The starting design is a 93-residue helical minibinder modelled against a DUF3006 domain-containing protein from Bacillales.

Target sequence: MSKKYTLDRIEEGKYVFLEYPEEENQLLIQVDQVDEIFHEGDIVSISSEEQQYRIELLIDETHITREKVNNLLEKLKNKK

Starting design: SSEFDRYMERLARLNERVARVLEELRGKLPPLQMKQVAEIAVVAFENGYSAEELMLELVEFAEQNQPFRKLVKALASGLGFSYEELLEKVRAR

Structure prediction before any mutation:
Amino acid sequence: MSKKYTLDRIEEGKYVFLEYPEEENQLLIQVDQVDEIFHEGDIVSISSEEQQYRIELLIDETHITREKVNNLLEKLKNKK
Amino acid sequence: SSEFDRYMERLARLNERVARVLEELRGKLPPLQMKQVAEIAVVAFENGYSAEELMLELVEFAEQNQPFRKLVKALASGLGFSYEELLEKVRAR
Repeated sequence: MSKKYTLDRIEEGKYVFLEYPEEENQLLIQVDQVDEIFHEGDIVSISSEEQQYRIELLIDETHITREKVNNLLEKLKNKK
Repeated sequence: SSEFDRYMERLARLNERVARVLEELRGKLPPLQMKQVAEIAVVAFENGYSAEELMLELVEFAEQNQPFRKLVKALASGLGFSYEELLEKVRAR
């Protein structure tokens, strides 16, 4: 069964994923052990199969989260 | 220097109290969230928000974006605000 994560940072050749939404649990995955390229703020689904990780970018959720931060920033810019 | 450090330098000039509390939270909360909240605070103060007005916006945001609740609660506490009282004000507007 897959779980959702946010890519918090890339550090020392490893992706540091935090379990979404509480972000209390980490999962460290070597960058060179996956074919895909991920960026900070990506929301992903990660499952373990055959001793390998399968990571899927959740495009809609990633986009929605980025939009919510941007919408707040725009609201603040338009106070007056 | 990092993007977070650049935001913190700007924030310290805009509101030293908020900058100090966020700096104390560094290393205790997810770095991406810390960067995003620092940017939000900078933009708010550049646009004439008070610290309380910023906190009202952050509480409203955190209630709709659960990963931010822990950080926003910690920031409220560090600034001497009651998260629950701020939430009541958000719901009343």

The binder's third and fourth helices lie against a target helix, with binder I40, V43, A44 and F61 covering target V69, L72, L73 and L76. Binder E53, E57 and E60 form salt bridges with target K75 or K79. Nearby, binder L32 makes a backbone hydrogen bond to target D8, and binder P67 rests against target Y20 and P21.

All structures and effects here come from computational comparison of modelled interfaces, and none has been measured. Each variant is built on the best design so far, called the template, and compared with it.

What do P30→Y and E57→W do together? Binder P30 touches target L18 and E23, while E57 lies along target K75 and L76 and forms a salt bridge with K75.

Prediction: The variant is a poorer predicted binder, so the template stays. Y30 finds no steady partner, and W57 touches target L72, K75 and L76 without a salt bridge. The pose shifts, and binder E60 also loses its bridge to K75. Lost charge pairing may contribute, but neither substitution can be blamed alone.

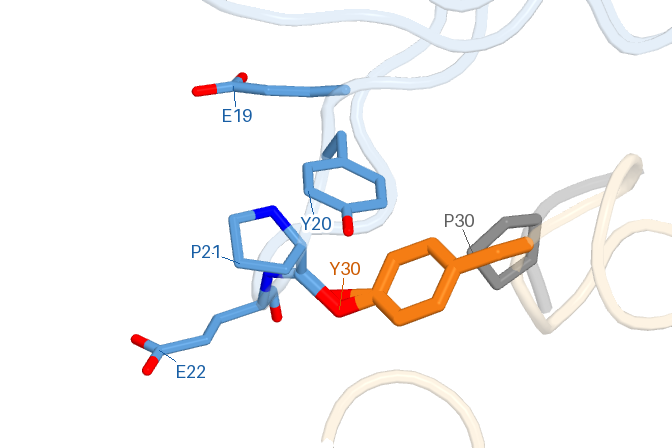
P30→Y near target E19, Y20, P21 and E22, with the old binder laid onto the new pose, the old side chain gray, the new one orange and target residues blue. Only one of the repeated predictions is pictured each time, with dashes for its possible hydrogen bonds; the text goes by what most predictions agree on, which may be fewer bonds.

What follows from Q66→E? Binder Q66, in the fifth helix, only grazes target P21.

Prediction: The substitution is predicted to be advantageous and enters the template. E66 grazes P21 just as lightly, so the contacts do not explain the gain.

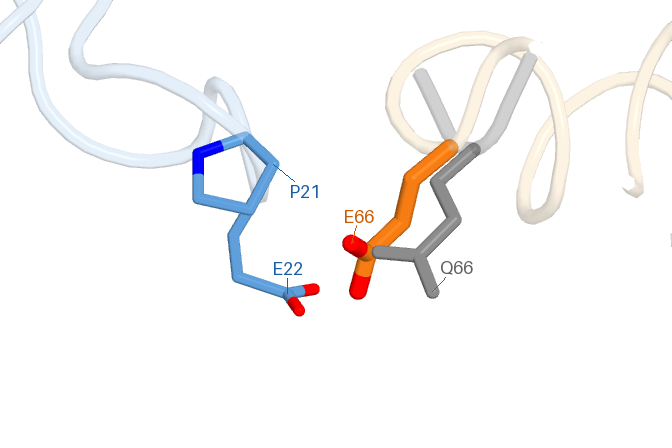
Q66→E beside target P21 and E22.

How do N47→D and K70→D fare as a pair? Binder N47 lies against target L76 and K77, and binder K70 brushes target E24.

Prediction: The pair is predicted to weaken binding greatly and is dropped. D47 retains only K77, D70 has no steady contact, and binder L32 loses its hydrogen bond to target D8. An aspartate facing the target's acidic loop may be repelled, though its share of the loss is unknown.

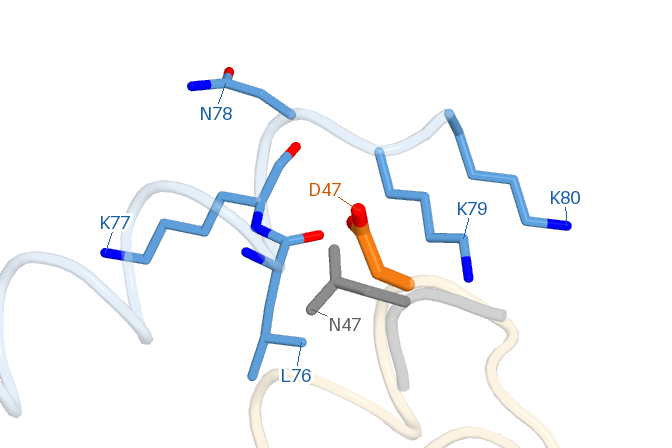
N47→D beside target L76, K77, N78, K79 and K80.

What about Y49→F? Binder Y49 sits in a loop against target L76 and K79.

Prediction: This is a far better predicted binder and becomes the template. F49 has the same partners. Removing the hydroxyl could suit the nonpolar surroundings, but the contacts offer no clear reason for so large a change.

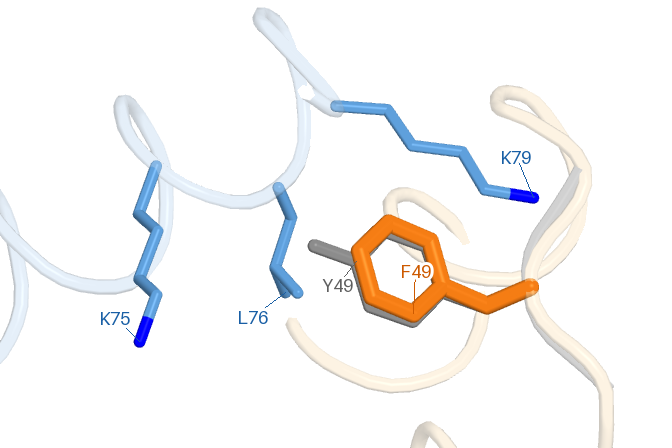
Y49→F beside target K75, L76 and K79.

What happens with P67→V? In this template, binder P67 touches target Y20, P21 and E23.

Prediction: Valine is predicted to be very damaging, and proline stays. V67 keeps P21 and E23 but loses Y20, while binder Q64 loses a backbone hydrogen bond to target K68. Proline's rigid ring probably both fits the tyrosine and shapes the neighboring backbone.

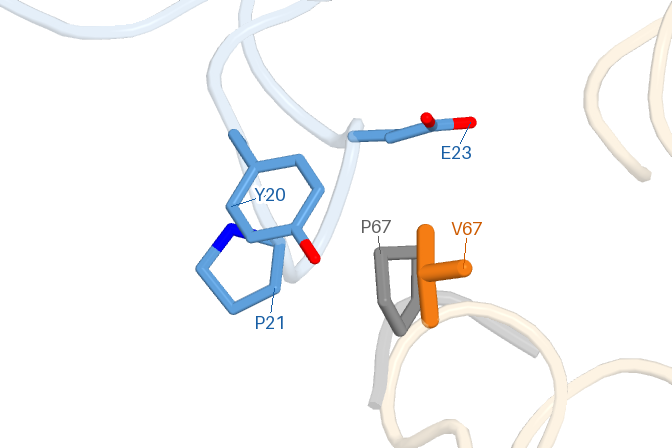
P67→V beside target Y20, P21 and E23.

How does A44→R compare? Binder A44, in the third helix, rests on target L76.

Prediction: Predicted binding is much weaker, so alanine remains. R44 still touches L76 but brings positive charge close to target K79. Binder N47 and F49 lose L76, and binder G48 loses its backbone hydrogen bond to K79. Crowding and repulsion are both plausible causes.

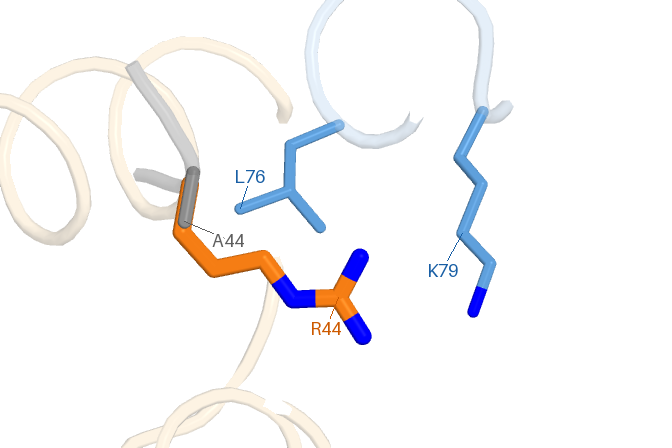
A44→R beside target L76 and K79.

What comes of combining P30→L and A44→F? Binder P30 meets target L18 and E23, and A44 meets target L76.

Prediction: The combination is predicted to be severely damaging and is set aside. The binder cannot be placed reliably, so no new contacts can be read. A bulky ring may not fit at position 44, but losing the proline could also be responsible.

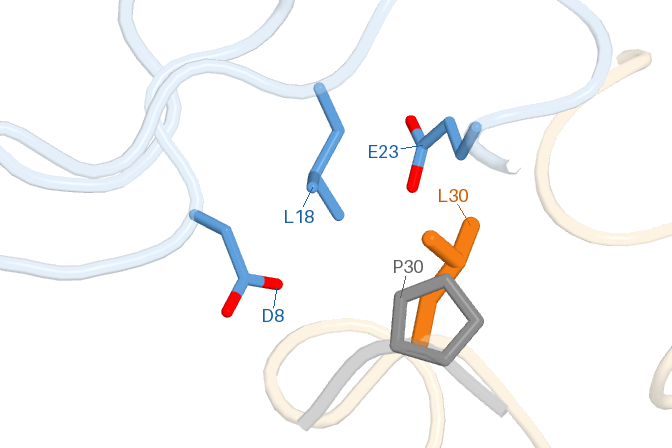
P30→L near target D8, L18 and E23, with the variant laid onto the earlier design's pose.

What is the effect of E39→M? Binder E39, in the third helix, lies against target L73.

Prediction: The variant is a much poorer predicted binder and is not kept. M39 still touches L73, but binder P31 loses target D8, V43 loses target L76, and G48 loses its hydrogen bond to target K79. The binder may sit less snugly, though the local contact does not show why.

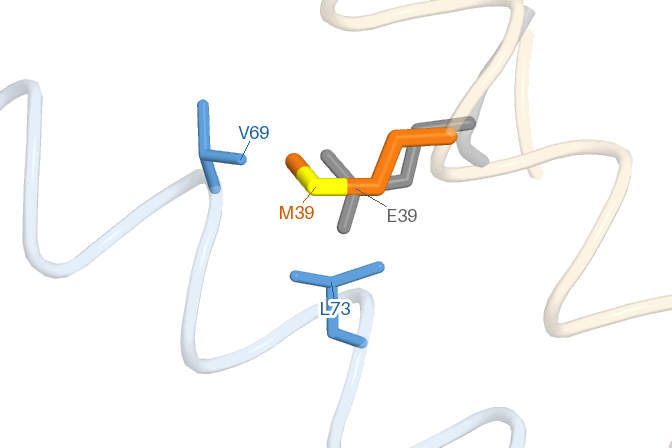
E39→M beside target V69 and L73.

What do Q33→R and K70→R do together? Binder Q33 hydrogen-bonds to target E23. In this template, binder K70 forms a salt bridge with target E24 and a hydrogen bond to the backbone of target E22.

Prediction: Together they are predicted to strengthen binding, and both join the template. R33 forms a salt bridge with E23, while R70 keeps the lysine's interactions and also bonds to the E23 backbone. Arginine's positive charge and several hydrogen-bond donors likely suit this acidic loop, but the credit cannot be divided.

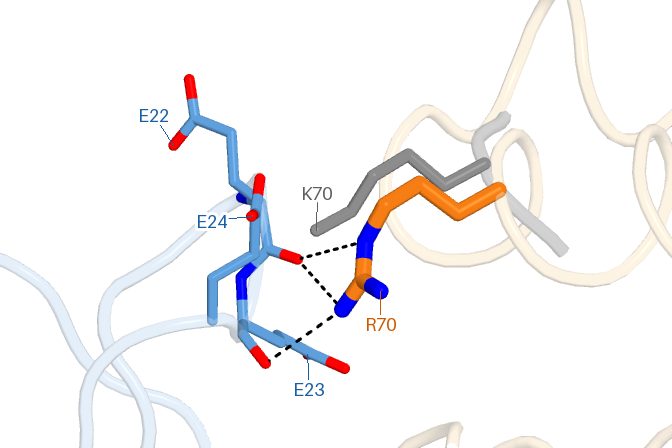
K70→R beside target E22, E23 and E24.

What does N47→H do? Binder N47 contacts target L76 and K77.

Prediction: Histidine is predicted to be tolerated, without gain, so the template stands. H47 touches only K77, suggesting that this position's contact with L76 is dispensable.

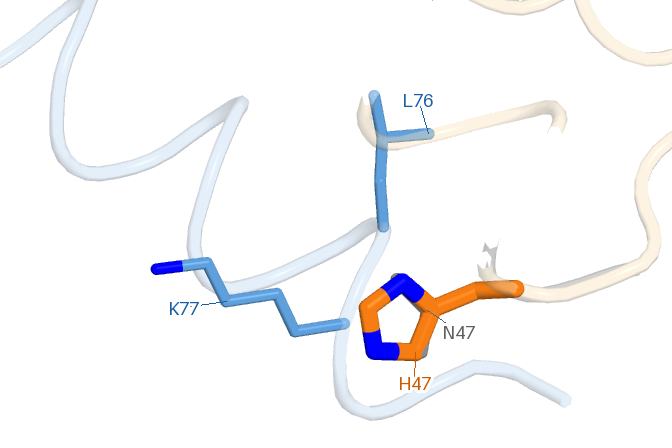
N47→H beside target L76 and K77.

How does F68→L fare? Binder F68, in the fifth helix, now touches target V69.

Prediction: Predicted binding is about the same, and phenylalanine stays. L68 makes no steady target contact, so the ring's contact with V69 probably contributes little.

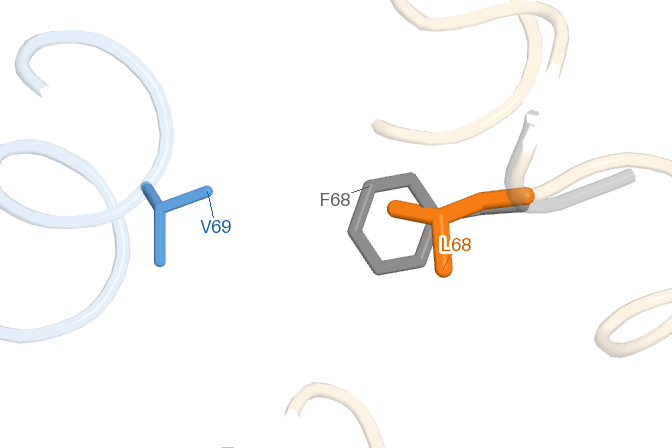
F68→L near target V69.

What follows from P30→M with F61→N? Binder P30 touches target L18, and F61 spans target K68, V69 and L72.

Prediction: This is a far poorer predicted binder, and neither substitution is kept. M30 reaches target T6, D8, L18 and E23, whereas N61 retains only L72. Binder P31 and L32 lose side-chain contact with target R9 and D8, respectively. Methionine may disturb the fit along that strand, but the two effects are not separated.

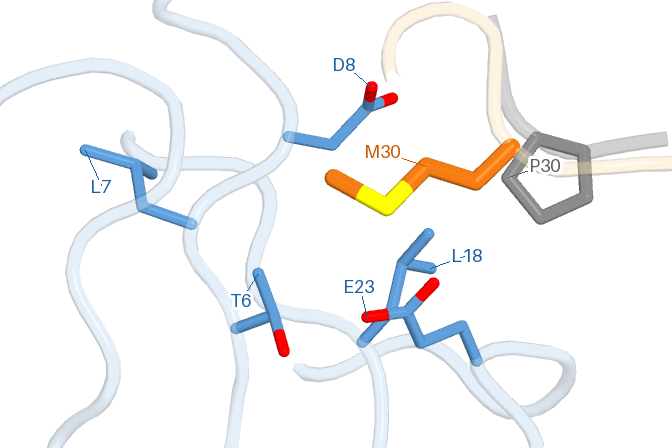
P30→M beside target T6, L7, D8, L18 and E23.

What happens on reversing an earlier substitution with F49→Y? Binder F49 lies against target L76 and K79.

Prediction: Tyrosine is predicted to be tolerated, and the template keeps phenylalanine. Y49 has the same partners. The large earlier gain is not mirrored here, so it may depend on the surrounding sequence or reflect variability in the modelling.

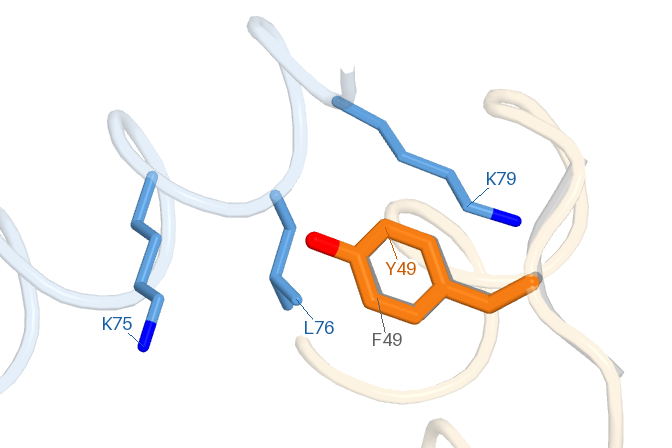
F49→Y beside target K75, L76 and K79.

How do R33→Y and F68→M compare with the template? Binder R33 forms a salt bridge with target E23, and F68 touches target V69.

Prediction: They are predicted to weaken binding sharply and are discarded. Y33 hydrogen-bonds to E23 but cannot pair with its charge, M68 has no steady contact, and binder R70 loses its bond to the E23 backbone. Since leucine at 68 gave up V69 harmlessly, losing R33 is the likelier cause, though it is not tested alone.

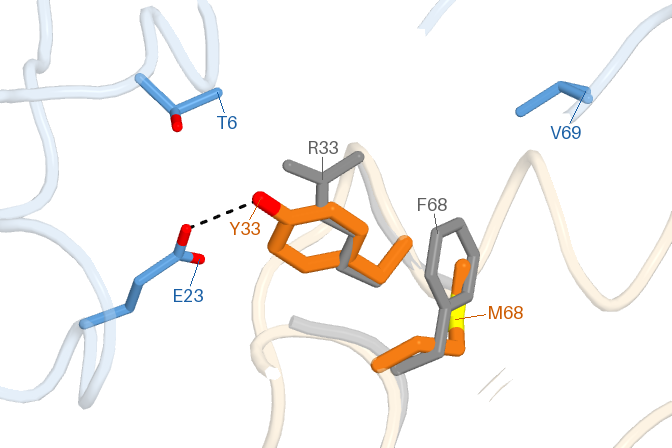
R33→Y and F68→M near target T6, E23 and V69.

What about E39→R? Binder E39 rests against target L73.

Prediction: The charge reversal is predicted to be neutral and is not carried forward. R39 keeps the L73 contact. Given the methionine result, this position may prefer a long, charged side chain of either sign.

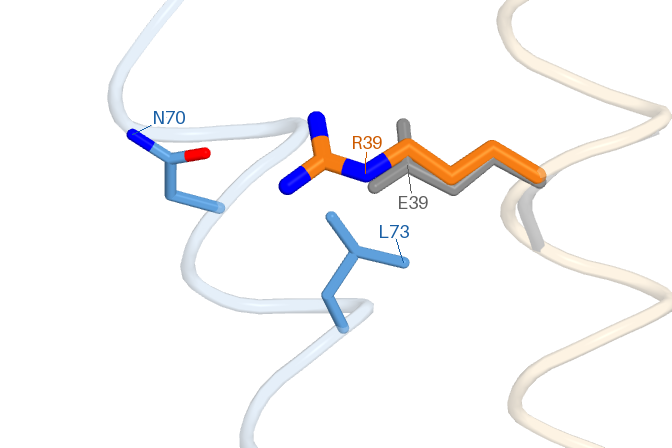
E39→R beside target N70 and L73.

What does V43→A change? Binder V43, in the third helix, touches target L73 and K77.

Prediction: Alanine is predicted to be tolerated, leaving the template as it is. A43 keeps K77 and loses L73, which neighboring binder residues may cover well enough.

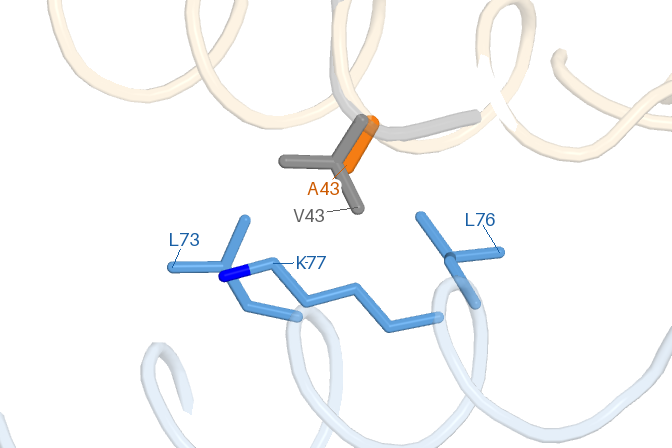
V43→A beside target L73, L76 and K77.

What is the effect of F61→D? Binder F61, in the fourth helix, covers target K68, V69 and L72.

Prediction: Predicted binding is essentially unchanged, and F61 stays. D61 touches only L72, while binder Q64 and N65 gain contacts with target K68 that may compensate. The ring thus seems dispensable, which points toward P30→M in the earlier pair, although aspartate and asparagine need not behave alike.

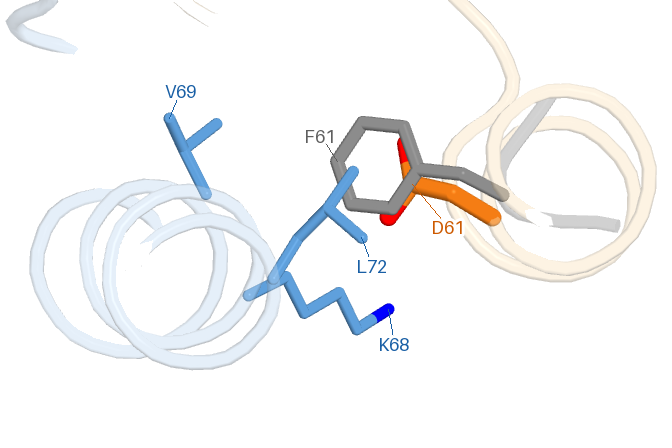
F61→D beside target K68, V69 and L72.

The best design overall carries Q33→R, Y49→F, Q66→E and K70→R. It is a far better predicted binder than the starting design, with a confidently modelled interface.

Final design: SSEFDRYMERLARLNERVARVLEELRGKLPPLRMKQVAEIAVVAFENGFSAEELMLELVEFAEQNEPFRRLVKALASGLGFSYEELLEKVRAR

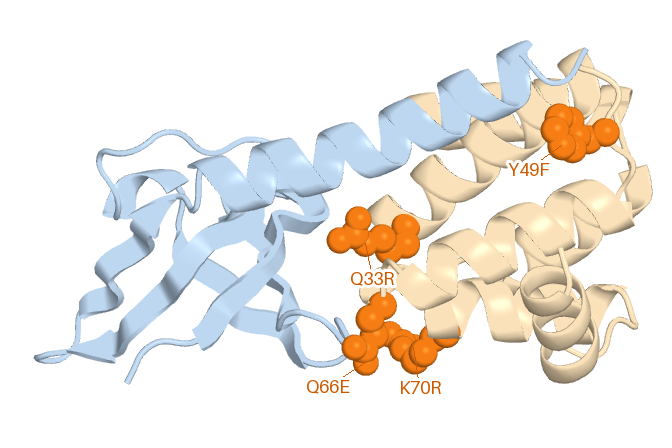
The whole final complex, with the target pale blue, the binder pale orange and side chains that differ from the start as orange spheres.

For this target, the predictions favor close nonpolar contact along its helix, flanked by complementary charges. Target L76 is best met by a small residue at binder position 44 and an aromatic ring at 49, with phenylalanine's advantage over tyrosine uncertain. The target's acidic E22–E24 loop favors arginines at binder 33 and 70, judged as a pair, and target Y20 and P21 favor proline at binder 67. Glutamate is favored at binder 66 for unclear reasons. Binder glutamates also pair with target K75 and K79, though none is tested alone.

Binder positions 43, 47, 61 and 68 each accept at least one alternative, and 39 accepts either charge. The predictions argue against arginine at 44, methionine at 39 and valine at 67. They also discourage removing positive charge opposite the acidic loop or replacing binder P30, although those losses all come from paired substitutions.